Biochemist: What surface does the binder cover on this target, a bacterial nucleotidyltransferase family protein?

The target is: MIDASSSLIDVAFAVSTALDRADISAVLTGGSAATFYAPAVYQSGDADFVLRFYEDGPAVAPALAPLGFAFQGGSFRHPRTAYIVEFPRGPLKIGDDDVRTHATYPRGDEVLHILTSTDTIRDRLMNYFAWNDLSCLNAAAGVYERQRDSADLSAIEAWVARESNGPFARDYDRKFRIFLELIGRNRT

The starting 68-residue minibinder is: PRVYRARGYRVRYLPADDPRAADRGGPAFEITAPNGEVLVVAAADIEAFMSRFQYFRDRLPDILDLAR

In silico complex, binder last:
Amino acid sequence: MIDASSSLIDVAFAVSTALDRADISAVLTGGSAATFYAPAVYQSGDADFVLRFYEDGPAVAPALAPLGFAFQGGSFRHPRTAYIVEFPRGPLKIGDDDVRTHATYPRGDEVLHILTSTDTIRDRLMNYFAWNDLSCLNAAAGVYERQRDSADLSAIEAWVARESNGPFARDYDRKFRIFLELIGRNRT
Amino acid sequence: PRVYRARGYRVRYLPADDPRAADRGGPAFEITAPNGEVLVVAAADIEAFMSRFQYFRDRLPDILDLAR
């Protein structure tokens, strides 16, 4: 039961489980994914799920109604929590890369389908690069620090190189060096 | 002039003669992020640019409509 004591992650597990049981493929993304991996560093006010296949927003409402969520003003809202649930349009991408895999975490009889730690870091860095959002930089570093055993830094480096050669690159190499310094990978 | 607002972002259209569009070689969109950061993207590139961000895709038709 979702109530005022429910955390963002409690909401994310409940929603992911309801969607999973309805055979709707959805992946937690954005700042809420960063909150899962590094809750002490970043706290999101909403949960963003991307629907992988043929489901659009209308298909989601019947699965979420038993939880108490109703569509209201462009997002799903619940009378007992301030956390908002949204469904950004697919396909799931980070920059120019399609994201075709995800991580899955059980909790009791619940399940959470979510960006991998590597892709969560890439998502936060993409937003730092584009918008100079320091909270996204700190979230990316925090996820890396908490997820060192699973995060693939070489894949992140290769992705930054590709994005830096793209048409919208704007100081990405310098910003990435700042990230590397924060995680202790660039000595000066 | 019309301004599109979502998730704390503001987007407005800049006609080709707007001084803020001068370096883009034509009309542009001005995007202001919640932290105040401003980015100007040529209108010819706005679809490709916005496609890179999950939360803008549902809103692309409304953003393009600002030019009308």
């Amino acid at each position: 039961m979702i109530d005022a004591s429910s955390s963002l992650i409690d909401v994310a597990f409940a929603v992911s489980t309801a969607l999973d049981r309805a055979d709707i493929s959805a992946v937690l993304t954005g700042g809420s994914a960063a909150t899962f991996y590094a809750p002490a560093v970043y706290q999101s006010g909403d949960a963003d799920f991307v629907l992988r296949f043929y489901e659009d927003g209308p298909a989601v409402a019947p699965a979420l109604a038993p939880l108490g969520f109703a569509f209201q003003g462009g997002s799903f809202r619940h009378p007992r929590t301030a956390y908002i649930v949204e469904f950004p349009r697919g396909p799931l991408k980070i920059g120019d890369d399609d994201v075709r895999t995800h991580a899955t975490y059980p909790r009791g009889d619940e399940v959470l389908h979510i960006l991998t730690s590597t892709d969560t870091i890439r998502d936060r860095l993409m937003n730092y690069f584009a918008w100079n959002d320091l909270s996204c930089l700190n979230a990316a570093a925090g996820v890396y620090e908490r997820q060192r055993d699973s995060a693939d830094l070489s894949a992140i480096e290769a992705w930054v190189a590709r994005e830096s050669n793209g048409p919208f690159a704007r100081d990405y190499d310098r910003k990435f060096r700042i990230f590397l310094e924060l995680i202790g990978r660039n000595r000066t | 002039p019309r301004v599109y607002r979502a998730r704390g972002y503001r987007v407005r259209y800049l006609p080709a003669d707007d001084p803020r569009a001068a370096d883009r070689g034509g009309p542009a969109f001005e995007i202001t992020a919640p932290n105040g950061e401003v980015l100007v993207v040529a209108a010819a590139d706005i679809e490709a640019f916005m496609s890179r961000f999950q939360y803008f895709r549902d809103r692309l038709p409304d953003i393009l409509d600002l030019a009308r």

Structural biologist: It covers the target's aromatic W131 and F168, a loop around P88 and R89, and acidic groups including D46, D48, E86, D96 and E163. Every structure and binding outcome here is computed, not measured.

Biochemist: The first round mutates the binder with Y9->L and N35->V. What happens?

Structural biologist: Predicted affinity falls. L9 still rests against the target's W131, but valine cannot reproduce the hydrogen bonds from the binder's N35 to the backbone of W131 and N132, a plausible cost.

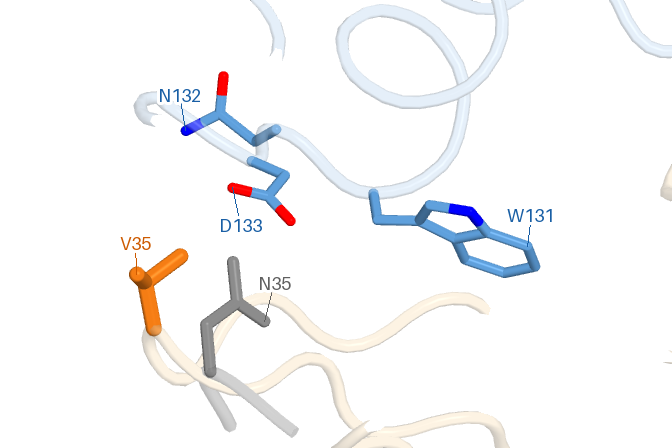
N35->V beside target W131, N132 and D133, with the old side chain gray, the new one orange and target residues blue. These views use one predicted model apiece and draw its polar contacts as dashes; the discussion ignores those that don't recur across predictions.

Biochemist: What about A33->L, N35->G and L39->K?

Structural biologist: They are predicted to diminish binding sharply. L33 stays on the target's W131, but glycine gives up those same hydrogen bonds, and K39 loses leucine's packing against target W131 and R170. This edge of the interface seems to loosen.

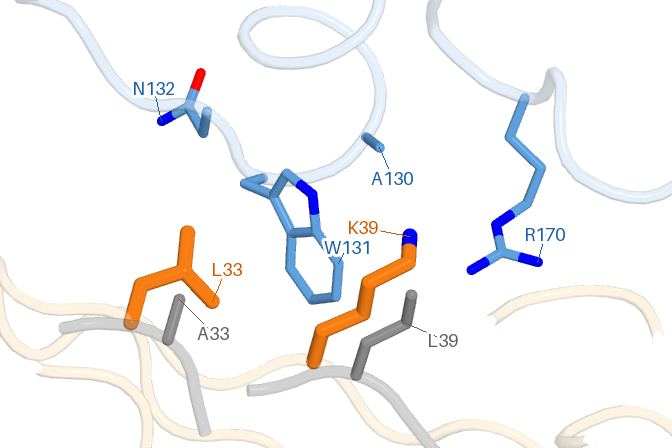
L39->K and A33->L near target A130, W131, N132 and R170.

Biochemist: And A48->L with F49->P?

Structural biologist: That pair comes out far behind in the prediction, with no reliable placement of the binder. Both original residues lie in its second helix against the target's F168, and F49 also touches W131. Proline may disrupt the helix, though the new contacts are unknown.

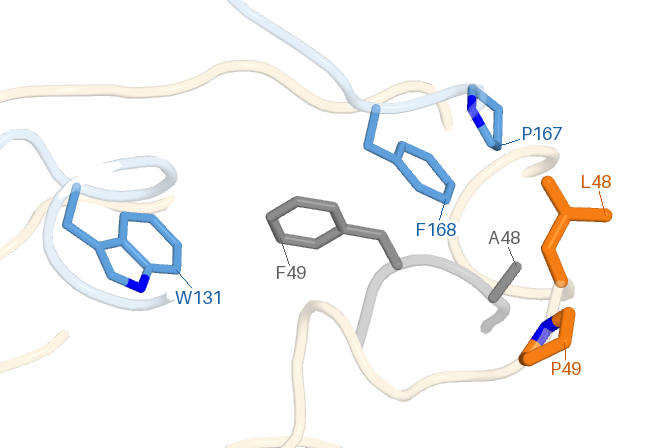
F49->P and A48->L laid onto the earlier design's pose, near target W131, P167 and F168.

Biochemist: How do L39->N and D58->N fare?

Structural biologist: They are predicted to boost binding. In the binder's fourth strand, N39 keeps contact with target W131 and adds a hydrogen bond to the A130 backbone. In its third helix, N58 bonds to the backbone of target F87 as well as R89, and neighboring R59 gains a salt bridge to target E86. Amides can donate hydrogen bonds, unlike leucine or charged aspartate, which may explain the gain. Both mutations enter the template, the design we now compare against.

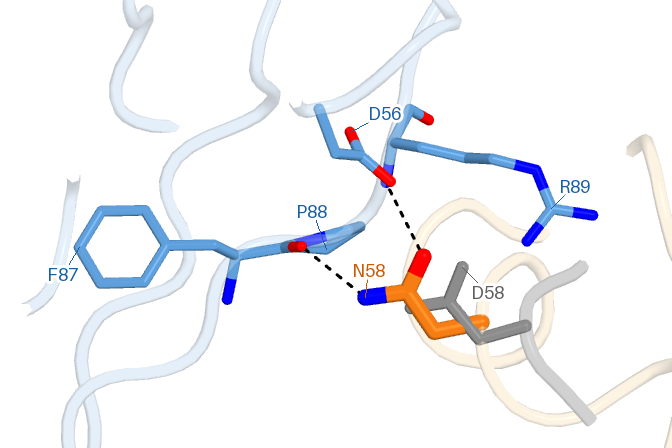
D58->N beside target D56, F87, P88 and R89.

Biochemist: On that template, what do R7->A and R57->Q do?

Structural biologist: Predicted affinity drops. Alanine removes the salt bridges from the binder's R7 loop to target D46, D48 and E86, and R59 also lets go of E86. Q57 stays against target R89 but loses the bond to the P91 backbone. Leaving the acidic cluster unpaired looks costly.

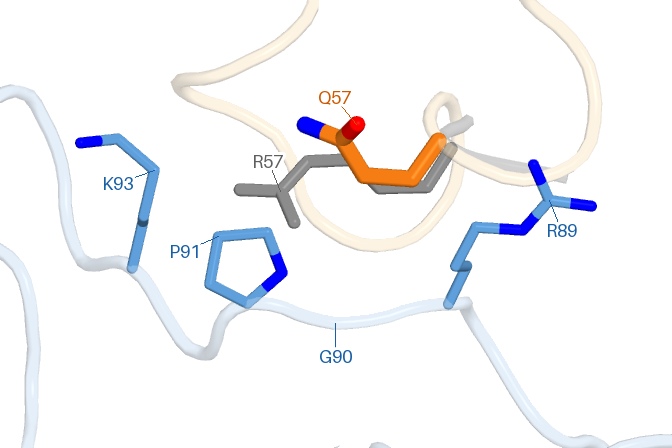
R57->Q beside target R89, G90, P91 and K93.

Biochemist: Next come Y9->F, F49->L and R59->L.

Structural biologist: This variant comes out behind in the prediction. F9 keeps its place on the target's W131. However, L49 reaches only F168, where phenylalanine spanned both target rings, and L59 cannot pair with target E86. Either loss could matter.

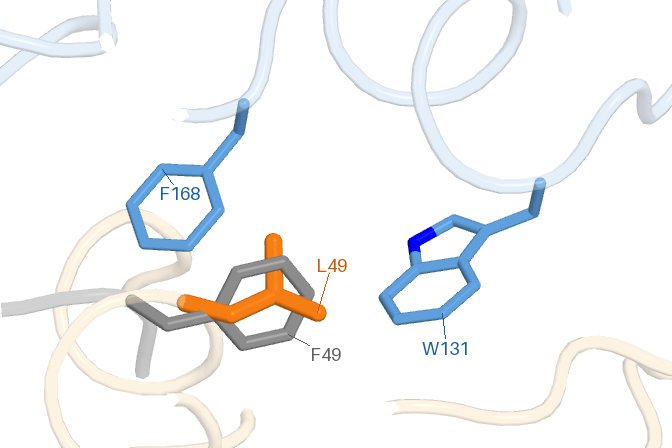
F49->L with target W131 and F168.

Biochemist: What of F49->K, Q54->E and R59->H?

Structural biologist: Predicted affinity falls steeply. K49 still touches both target rings, but E54 loses glutamine's bonds to the target's P91 and K93 backbone and puts a negative charge near its D123. H59 drops the salt bridge to target E86, and the binder's N35 loses its bonds too. Repulsion may compound those losses.

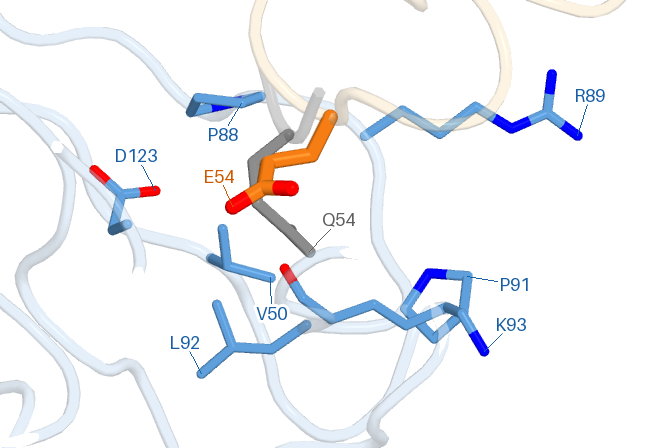
Q54->E among target V50, P88, R89, P91, L92, K93 and D123.

Biochemist: Suppose we take N35->F, E37->W and F56->L.

Structural biologist: The set is predicted to diminish binding. W37 adds a bond to the target's A130 backbone, and L56 sits closer against its W131, yet F35 makes no lasting contact. As with valine and glycine, losing the asparagine's hydrogen bonds is a likely cost.

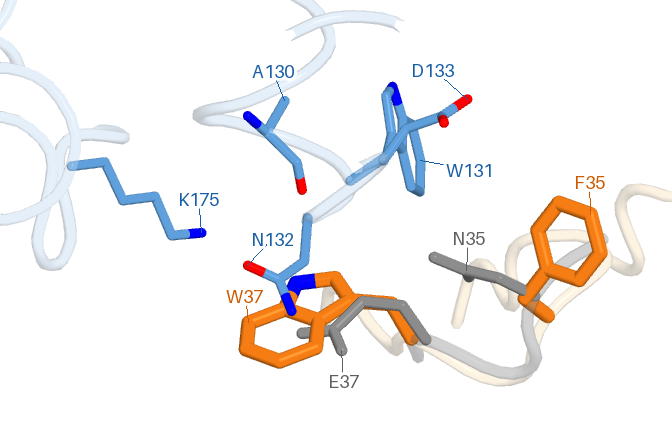
E37->W and N35->F near target A130, W131, N132, D133 and K175.

Biochemist: How about E37->K, D45->P and F53->L?

Structural biologist: In the prediction, they land far behind the template. P45 still meets target F168, and L53 keeps target A130 and W131 while adding M126. But K37 leaves W131, and the binder's N35 and N39 lose contacts with it too. A weaker hold there may contribute, though these shifts hardly explain so large a drop.

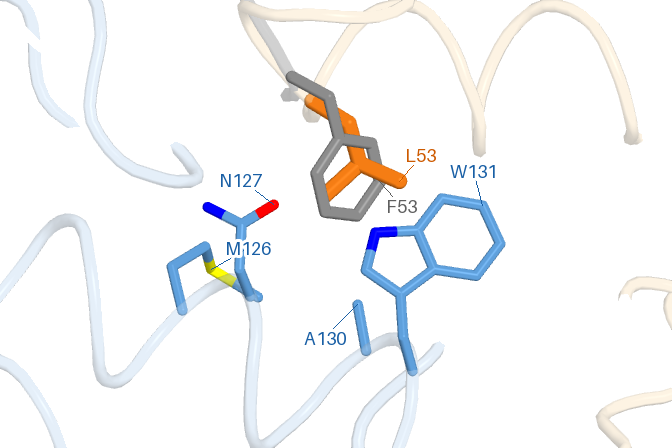
F53->L against target M126, N127, A130 and W131.

Biochemist: And F49->Y, F53->L and F56->S together?

Structural biologist: Predicted affinity plunges, and no trustworthy bound arrangement emerges. All three binder phenylalanines border the target's W131, though F56 only grazes it. Shrinking two and adding polar hydroxyls probably spoils a hydrophobic cluster.

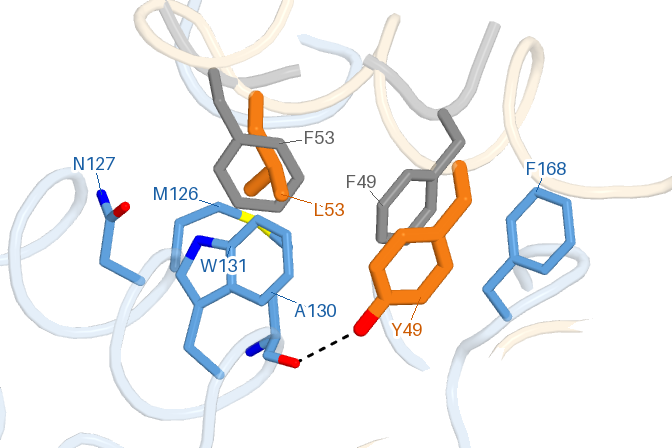
F53->L and F49->Y near target M126, N127, A130, W131 and F168.

Biochemist: What follows from R24->F, A48->E and R57->Y?

Structural biologist: They are predicted to diminish binding. Binder position 24 stays clear of the target. E48 still touches target F168 but brings its charge near target D96, which may repel it. Y57 loses the bond to the target's P91 backbone, and binder Y55 loses its bond to W131.

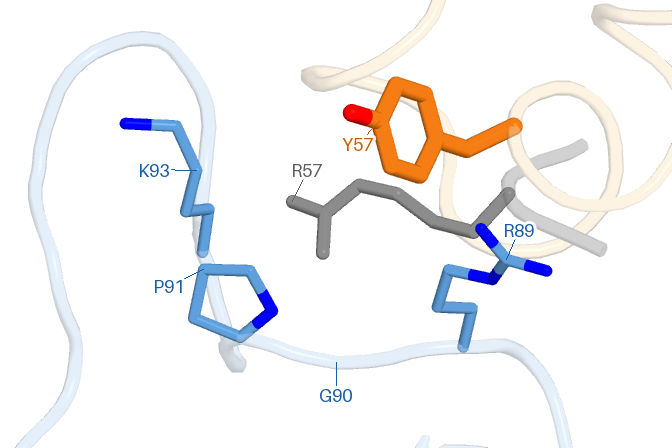
R57->Y beside target R89, G90, P91 and K93.

Biochemist: Now Y9->F, R52->I and N58->I?

Structural biologist: Predicted affinity falls a long way. F9 stays on target W131, and I52 keeps arginine's packing against target G95 and F168, but not its salt bridges to D96 and E163. I58 loses hold of the target's F87 and R89 backbone. Hydrocarbon seems a poor substitute where the target offers polar partners.

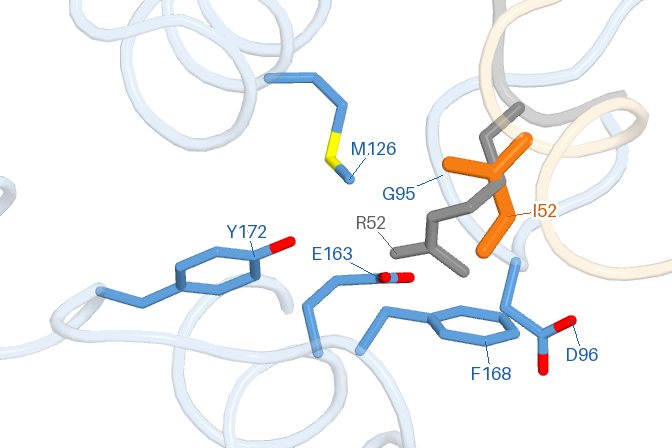
R52->I among target G95, D96, M126, E163, F168 and Y172.

Biochemist: What do E37->Y, N39->E and R57->Q give?

Structural biologist: Predicted affinity is essentially unchanged, so the template stays. Y37 packs against target W131 and N132 as glutamate did. E39 trades asparagine's contacts for a salt bridge to target R170, perhaps an even exchange, while Q57 just brushes target R89. Tolerating Q57 here hints that R7->A drove the earlier decline, though compensation is possible.

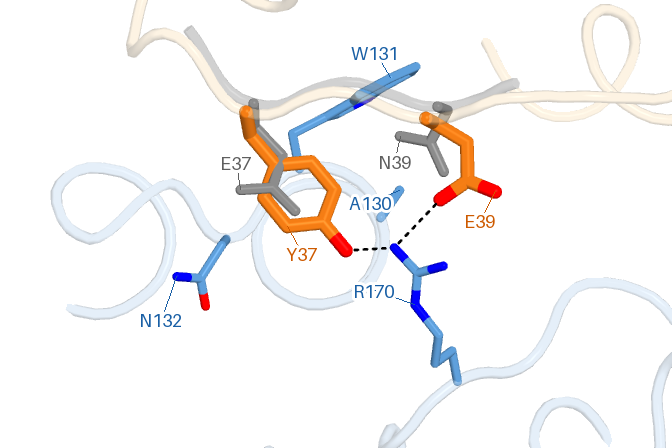
E37->Y and N39->E near target A130, W131, N132 and R170.

Biochemist: And Y9->F with R24->L?

Structural biologist: They come out about level in the prediction, and neither is kept. Binder position 24 again has no lasting contact, and F9 lies against target W131 as tyrosine did, so the hydroxyl appears dispensable.

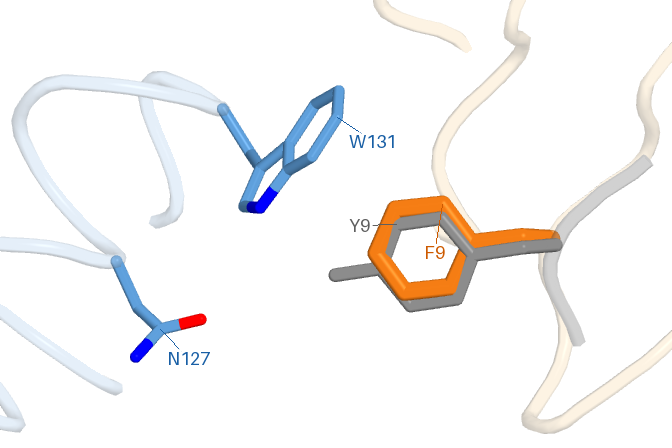
Y9->F with target N127 and W131.

Biochemist: What happens with Y9->F, Q54->P and D62->E?

Structural biologist: Predicted affinity rises, and all three join the template. F9 remains on target W131, and E62 has no steady target contact, like the aspartate before it. P54 keeps packing against target V50 and P88 but gives up L92 and the bonds to the P91 and K93 backbone, so contacts don't explain the gain. Proline may stiffen the start of the binder's third helix without glutamate's charge, but its contribution is not isolated.

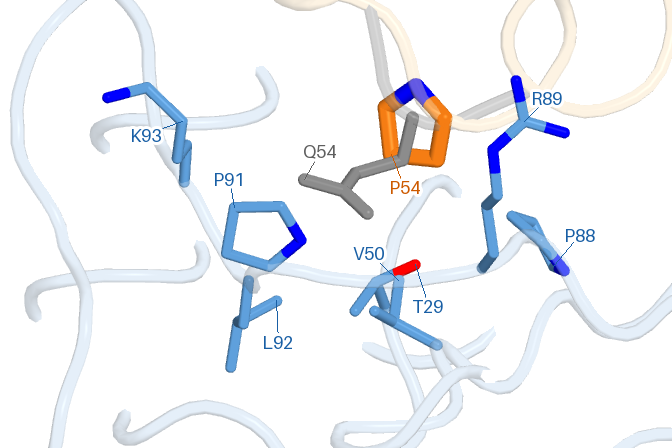
Q54->P among target T29, V50, P88, R89, P91, L92 and K93.

Biochemist: Which design is best overall?

Structural biologist: That one, carrying Y9->F, L39->N, Q54->P, D58->N and D62->E. It comes out far ahead of the start in the prediction, with a confidently modelled interface.

Its sequence is: PRVYRARGFRVRYLPADDPRAADRGGPAFEITAPNGEVNVVAAADIEAFMSRFPYFRNRLPEILDLAR

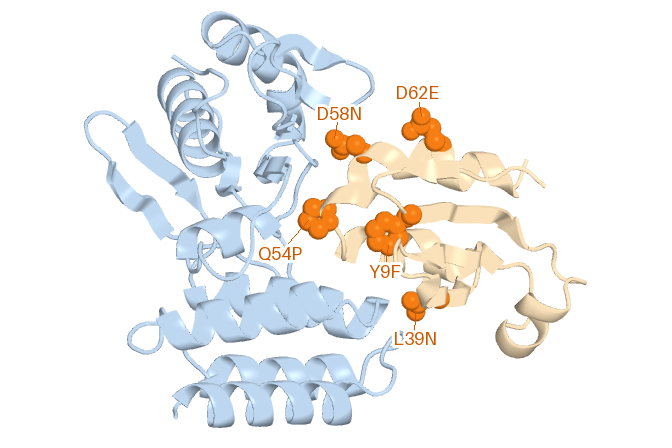
The final complex, with the target pale blue, the binder pale orange and side chains that differ from the start as orange spheres.

Biochemist: So what does this target want from a binder?

Structural biologist: The predictions favor a hydrophobic cradle for the target's W131, built from binder F9, I31, A33, F49, F53 and F56, with F49 also reaching target F168. Around it, they favor binder asparagines at 35, 39 and 58 bonding to target backbone, and arginines at 7, 52 and 59 pairing with the target's acids. Proline suits binder position 54, beside target V50 and P88, while 9, 37 and 39 allow some alternatives.

Since mutations came in groups, individual roles remain inferences. Still, the predictions argue against replacing binder F49 or F53, stripping the polar groups from 7, 35, 52, 58 or 59, and placing acids at 48 or 54, near the target's D96 and D123.